Engineer: The binder covers a helical surface and adjoining loops on the target, a cytosolic protein from Bacillaceae.

The target sequence is: MEQFSNEKPVSGLNDLAQLELAVEASQKMTGSSTMSMDPESLSQAQKSIEDARSHLEQVKLTGVDQVFLENQKKLLDQCQHQLNEAKK

The starting minibinder, 90 residues long, is: SSAYFLSGLPPEEQAAVMERQLNKILRFLREDAEGLSPETREQFISAAKEIMADVKEAKAIPDEEEKKAALDFIERKLYFLKRYLKAALQ

Analyst: All structures and binding effects here are computed, not measured. Every substitution is in the binder, and each variant is built on and compared with the running best.

Engineer: Is binding lower or higher after p.Ala47Lys and p.Ala87Arg?

Analyst: Lower, by prediction. On helix 2, Lys47 adds target Leu13 to alanine's contact with target Val10. On helix 3, Arg87 gains a salt bridge to target Asp65. These gains don't explain the decline.

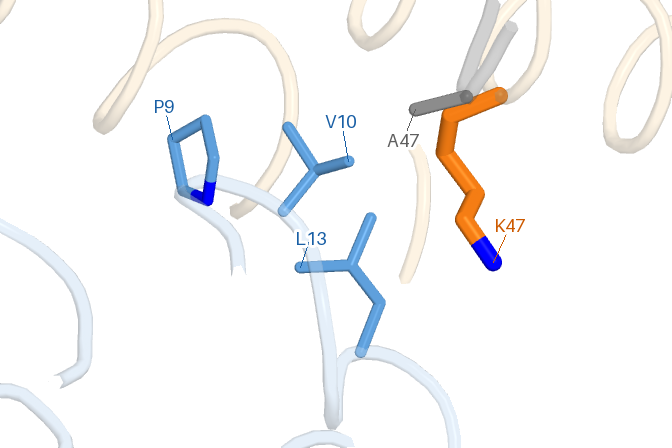
Substitution p.Ala47Lys, old side chain gray and new orange, with target Pro9, Val10 and Leu13 in blue. The close-ups each come from a single predicted structure, whose polar contacts are dashed; the text counts only contacts that most of the models share.

Engineer: Is the variant with p.Gln43Lys and p.Arg76Lys a better binder than the running best?

Analyst: No, it's predicted to be poorer. Lys43 settles against target Lys8, which glutamine only grazes. Lys76 keeps target Ala17 and Glu24 but loses Leu21 and the Glu20 salt bridge, and binder Phe80 also leaves that glutamate. Arginine's broader charged group may span both acids better.

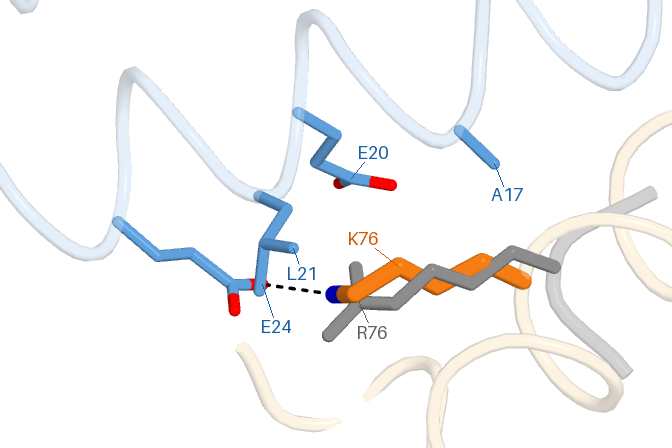
Substitution p.Arg76Lys with target Ala17, Glu20, Leu21 and Glu24.

Engineer: Do p.Tyr4Glu, p.Arg76Tyr, p.Phe80Lys and p.Tyr84Lys impair binding?

Analyst: Yes, predicted binding falls sharply, with no reliable placement. Charges replace rings that cover target Leu13, Leu16 and Phe68, and both polar partners of target Glu20 are replaced. Either could contribute.

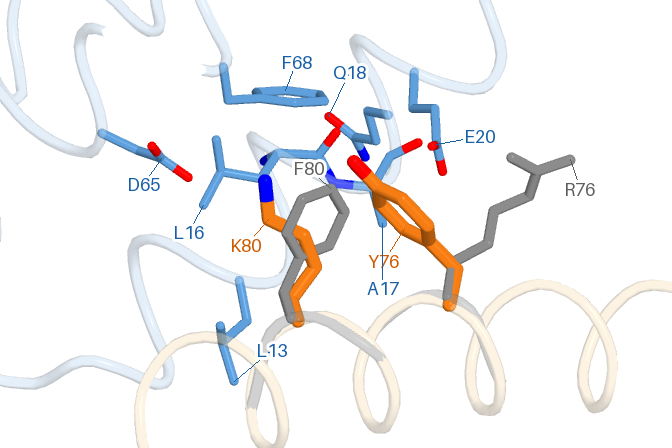
Substitutions p.Arg76Tyr and p.Phe80Lys, overlaid on the earlier pose, with target Leu16, Glu20 and Phe68.

Engineer: Does binding fall or rise with p.Phe44Tyr, p.Phe73Leu, p.Lys77Leu and p.Phe80Tyr?

Analyst: It's predicted to fall steeply, and the new contacts are uncertain. Leucine cannot reproduce binder Lys77's hydrogen bond to target Asn14, and Tyr80 might push a hydroxyl into a nonpolar patch.

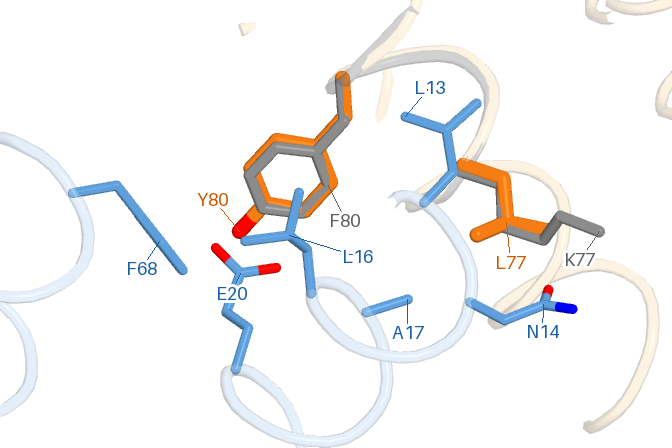
Substitutions p.Phe80Tyr and p.Lys77Leu, overlaid on the earlier pose, with target Asn14, Leu16 and Phe68.

Engineer: Do p.Lys77Ala, p.Phe80Ile and p.Tyr84Arg make a better binder?

Analyst: No, a much poorer one is predicted, without a dependable pose. The original side chains hydrogen-bond to target Asn14 and Asp65 and put two rings against target Leu16, perhaps too much to give up together.

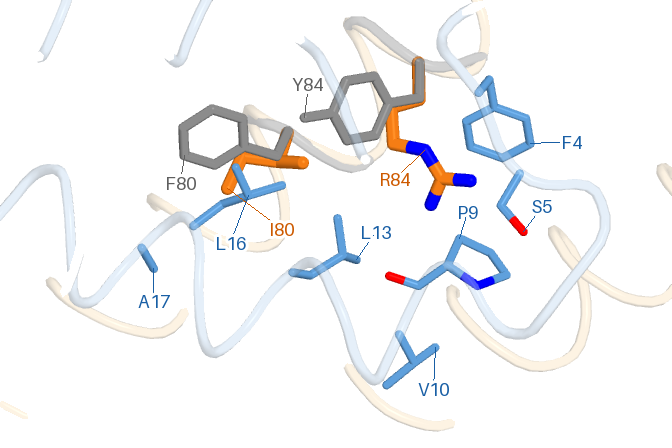
Substitutions p.Tyr84Arg and p.Phe80Ile, overlaid on the earlier pose, with target Val10, Leu13 and Leu16.

Engineer: Do p.Phe80Ile, p.Leu81Phe and p.Ala87Ile weaken binding?

Analyst: Yes, modelled binding weakens. Ile80 keeps target Leu16 but trades Glu20 and Phe68 for Leu13 and Ala17, perhaps lacking the ring's reach. Binder Phe81 stays against target Leu13, while Ile87 only brushes target Met1.

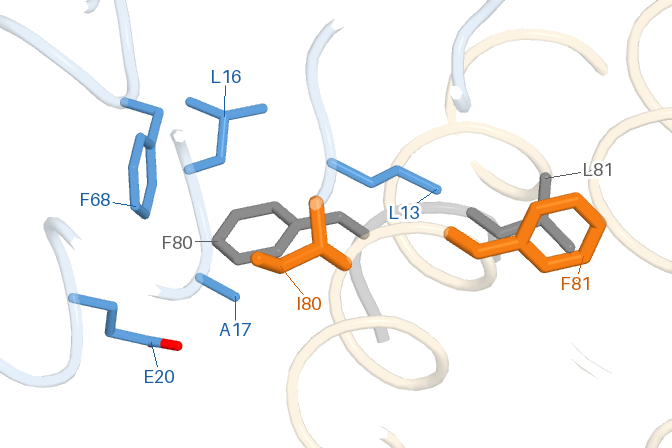
Substitutions p.Phe80Ile and p.Leu81Phe with target Leu13, Leu16 and Phe68.

Engineer: Is binding lower or higher after p.Phe5Pro, p.Tyr84Ala, p.Ala87Arg and p.Gln90Asn?

Analyst: Higher, by prediction, so all four carry forward. Ala84 gives up target Leu13, Leu16 and Asp65 for Val10. Binder Arg87 forms a salt bridge with that aspartate, and Phe80 gains target Ala17. Removing tyrosine may give arginine room, though nothing isolates this. Binder loop positions 5 and 90 make no lasting contact.

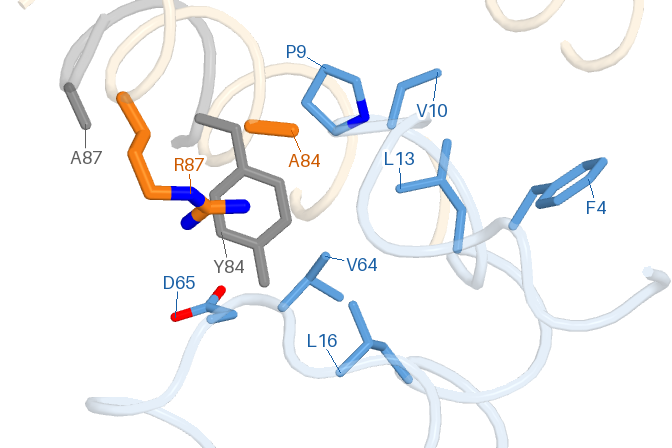
Substitutions p.Tyr84Ala and p.Ala87Arg with target Val10, Leu13 and Asp65.

Engineer: Does the variant with p.Phe44Leu, p.Phe80Ile and p.Arg87Met beat the running best?

Analyst: No, it's predicted to bind far more weakly, in no clear orientation. Methionine cannot keep the salt bridge to target Asp65, and smaller side chains replace the rings against target Pro9, Val10 and Phe68.

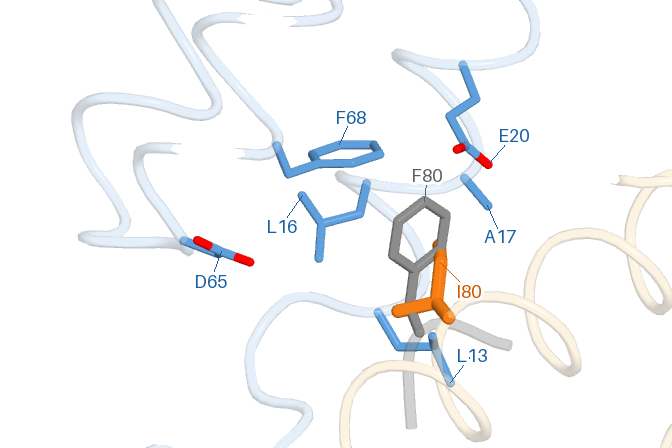
Substitution p.Phe80Ile with target Leu16, Ala17 and Phe68.

Engineer: Do p.Gln21Glu, p.Gln43Ser, p.Phe80Leu and p.Arg87Glu impair binding?

Analyst: Yes, severely in the prediction. Glu87 loses the bridge to target Asp65 and probably repels it. Binder Leu80 keeps the ring's partners, and Glu21, on helix 1, has none. Ser43 shifts a backbone hydrogen bond from target Glu7 to Val10. New contacts from binder Ser37 and Arg83 don't compensate.

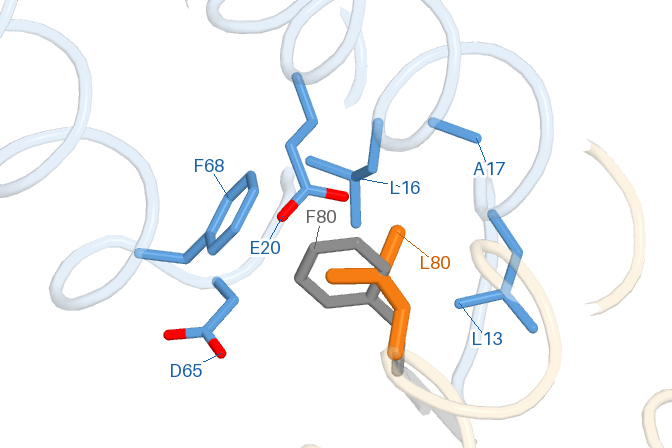
Substitution p.Phe80Leu with target Leu16, Ala17 and Phe68.

Engineer: Is binding weaker or stronger with p.Tyr4Lys, p.Phe73Gln and p.Arg83His?

Analyst: Far weaker, as computed, with the pose unresolved. Glutamine may cover target Ala17 and Leu21 less well than phenylalanine, and mostly neutral histidine is unlikely to bridge to target Asp65. Tyrosine's hydrogen bond to target Glu20 also goes.

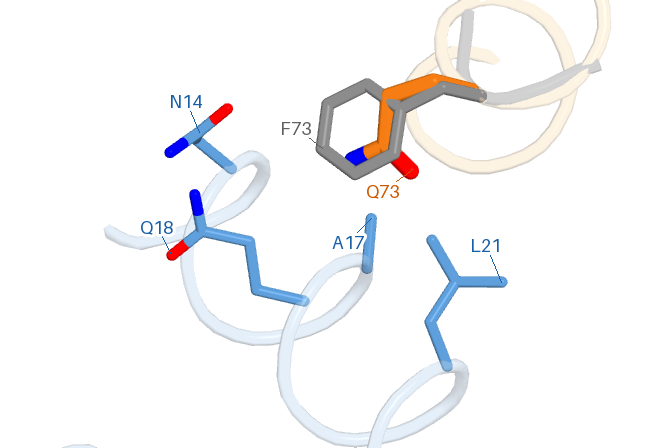
Substitution p.Phe73Gln, overlaid on the earlier pose, with target Asn14, Ala17, Gln18 and Leu21.

Engineer: Do p.Gln21Glu and p.Ala47Lys give a better binder?

Analyst: No, a much poorer one is predicted, with no trustworthy placement. Beforehand, binder Ala47 touches target Val10 and binder Gln21 has no stable partner, so the contacts leave this drop unexplained.

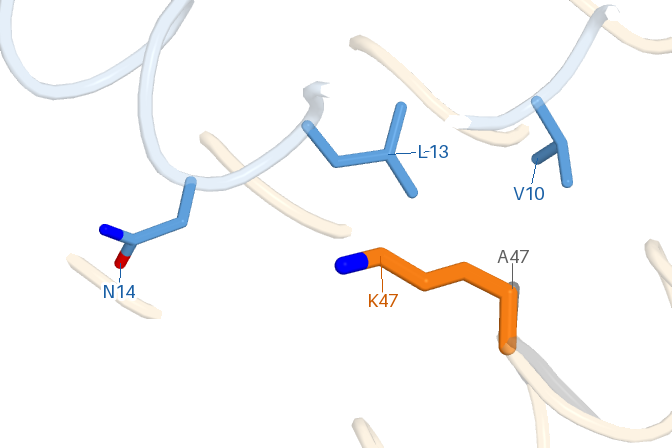
Substitution p.Ala47Lys, overlaid on the earlier pose, with target Val10, Leu13 and Asn14.

Engineer: Do p.Ala47Lys, p.Met52Leu and p.Lys77Val impair binding?

Analyst: No, predicted binding improves, and all three are kept. Lys47 retains target Val10, adds Leu13 and hydrogen-bonds to Asn14. Binder Val77 still touches that asparagine, Leu52 stays off the interface, and Phe80 gains target Leu13. Both earlier Lys47 variants retain Lys77, so removing a nearby positive charge may be what helps.

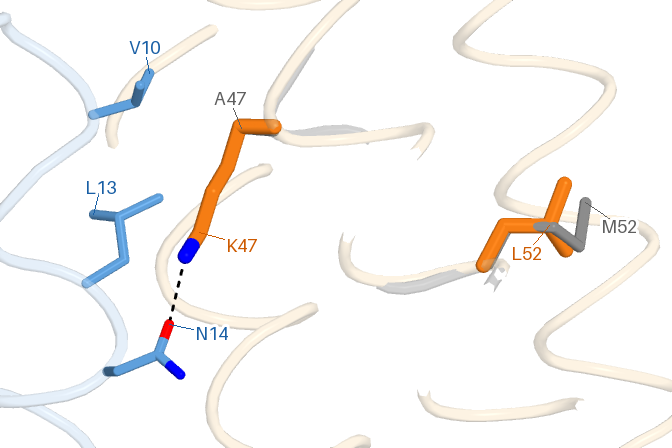
Substitutions p.Ala47Lys and p.Met52Leu with target Val10, Leu13 and Asn14.

Engineer: Is binding lower or higher after p.Phe44Leu, p.Phe73Trp, p.Leu81Pro and p.Ala84Leu?

Analyst: Much lower, by prediction, and the geometry is uncertain. Proline replaces a contact with target Leu13 and probably distorts helix 3. Tryptophan could also crowd target Ala17, Gln18 and Leu21, where phenylalanine fits.

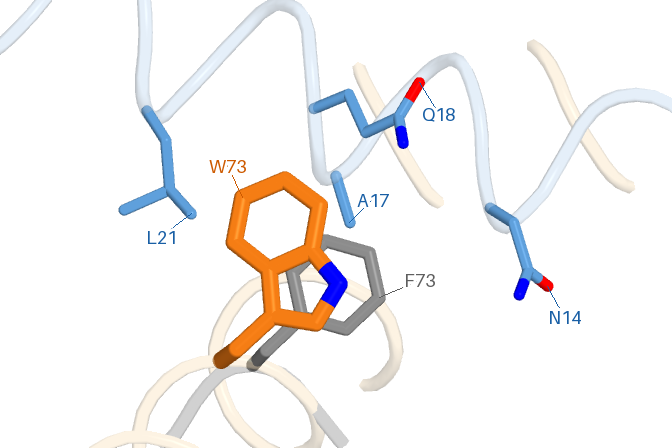
Substitution p.Phe73Trp, overlaid on the earlier pose, with target Ala17, Gln18 and Leu21.

Engineer: Is the variant with p.Gln43His, p.Phe44His, p.Arg76Phe and p.Arg83Tyr a better binder?

Analyst: No, it's predicted to be far poorer and cannot be placed reliably. Uncharged rings cannot supply the arginines' salt bridges to target Glu20, Glu24 and Asp65, and polar His44 may suit target Val10 less well.

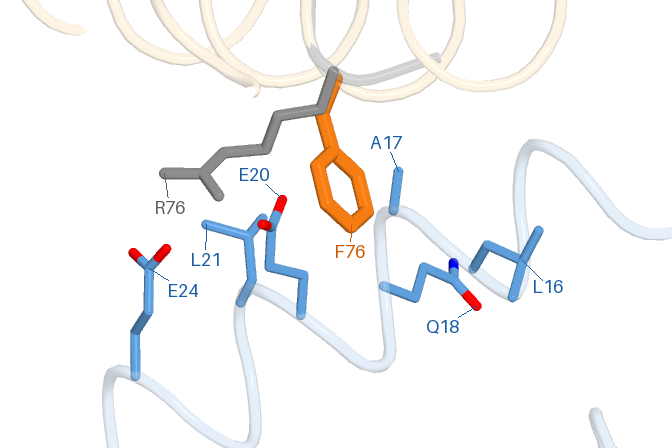
Substitution p.Arg76Phe, overlaid on the earlier pose, with target Glu20, Leu21 and Glu24.

Engineer: Do p.Lys47Gly and p.Arg76Gln hurt binding?

Analyst: Yes, modelled binding drops greatly, leaving no clear pose. Glycine removes the side chain touching target Val10, Leu13 and Asn14 and may loosen helix 2. Glutamine lacks the charge that pairs with target Glu20 and Glu24.

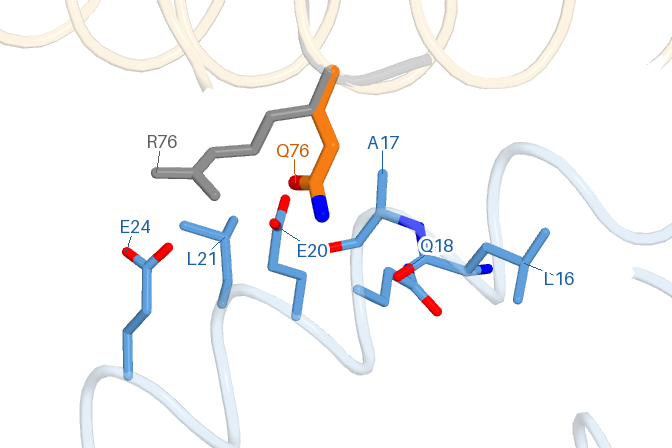
Substitution p.Arg76Gln, overlaid on the earlier pose, with target Glu20, Leu21 and Glu24.

Engineer: Does binding fall or rise with p.Thr40Ile and p.Ser46Ala?

Analyst: It's predicted to rise, and both carry forward. Ile40 lies against target Glu7 and Pro9, where threonine has no lasting contact, plausibly extending nonpolar coverage of that loop. Binder Ala46 stays off the interface but may steady helix 2, so the credit can't be divided.

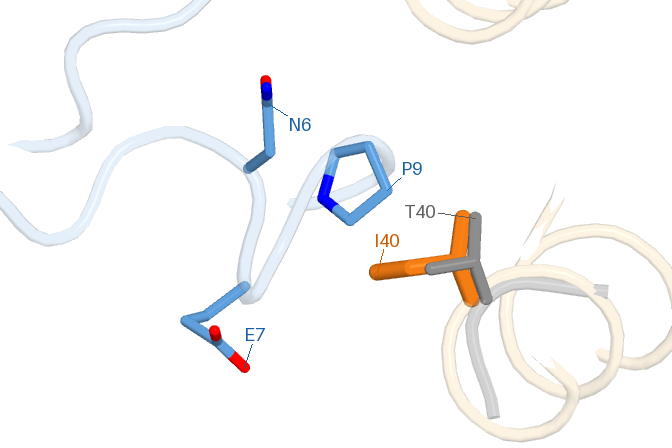
Substitution p.Thr40Ile with target Asn6, Glu7 and Pro9.

Engineer: Do p.Gln43Val, p.Glu50Leu and p.Arg83Asn improve on the running best?

Analyst: No, expected binding is far poorer, and the arrangement is uncertain. Valine cannot make glutamine's hydrogen bond to the backbone of target Glu7, nor asparagine the salt bridge to target Asp65. Binder Glu50 only skims target Asn14 beforehand.

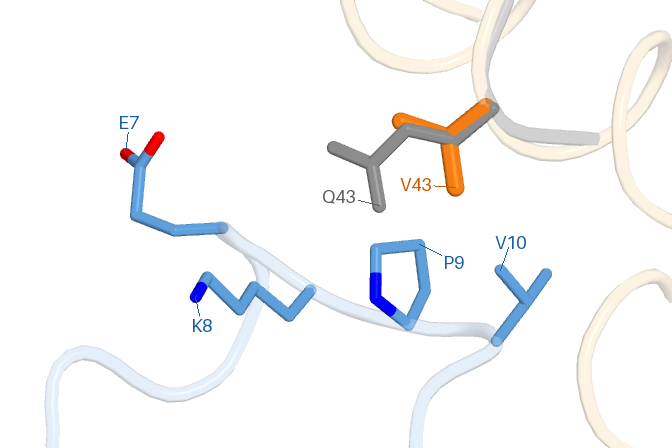
Substitution p.Gln43Val, overlaid on the earlier pose, with target Glu7, Lys8 and Pro9.

Engineer: Do p.Tyr4Val and p.Glu50Ile impair binding?

Analyst: Yes, predicted binding is impaired. Val4 loses tyrosine's packing and hydrogen bond with target Glu20, and Ile50 loses a faint touch on target Asn14. The tyrosine seems the larger loss, though it isn't isolated.

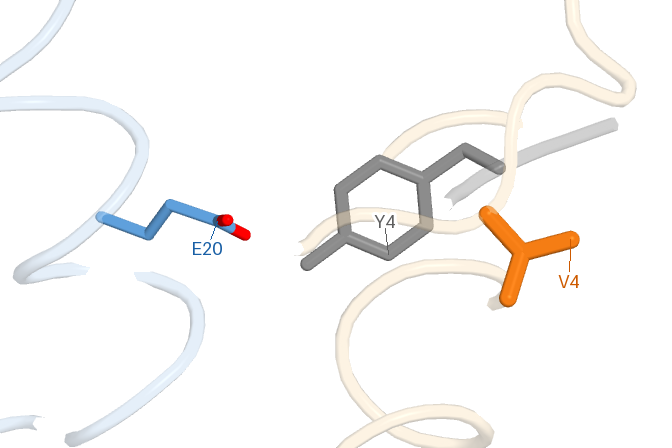
Substitution p.Tyr4Val with target Glu20.

Engineer: Which design is best overall?

Analyst: The one carrying p.Phe5Pro, p.Thr40Ile, p.Ser46Ala, p.Ala47Lys, p.Met52Leu, p.Lys77Val, p.Tyr84Ala, p.Ala87Arg and p.Gln90Asn. It's predicted to bind far better than the start, with a confidently modelled interface.

Its sequence is: SSAYPLSGLPPEEQAAVMERQLNKILRFLREDAEGLSPEIREQFIAKAKEILADVKEAKAIPDEEEKKAALDFIERVLYFLKRALKRALN

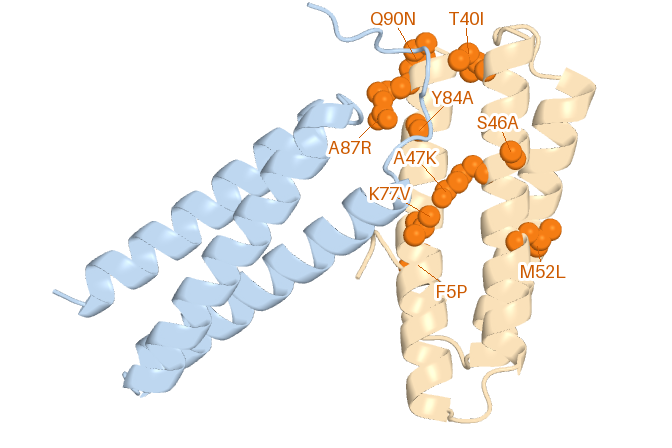
The final complex, target pale blue and binder pale orange, with side chains that differ from the start as orange spheres.

Engineer: What does this target want from a binder?

Analyst: The predictions favor a nonpolar center flanked by positive charges. On binder helix 3, Phe73, Phe80 and Leu81 cover target Leu13, Leu16, Ala17, Leu21 and Phe68. Binder Arg76 pairs with target Glu20 and Glu24, and binder Arg83 and Arg87 with target Asp65. On helix 2, Ile40 and Phe44 cover the target loop around Pro9, while binder Tyr4, Gln43 and Lys47 supply hydrogen bonds.

Context appears to matter: binder Arg87 is favored alongside a small Ala84, and Lys47 alongside a neutral Val77. The predictions disfavor variants that replace the arginines or the rings at 4, 44, 73 and 80, face target Asp65 with an acid, or put proline or glycine in the contact helices. Since the substitutions come in groups, each single-position preference remains an inference.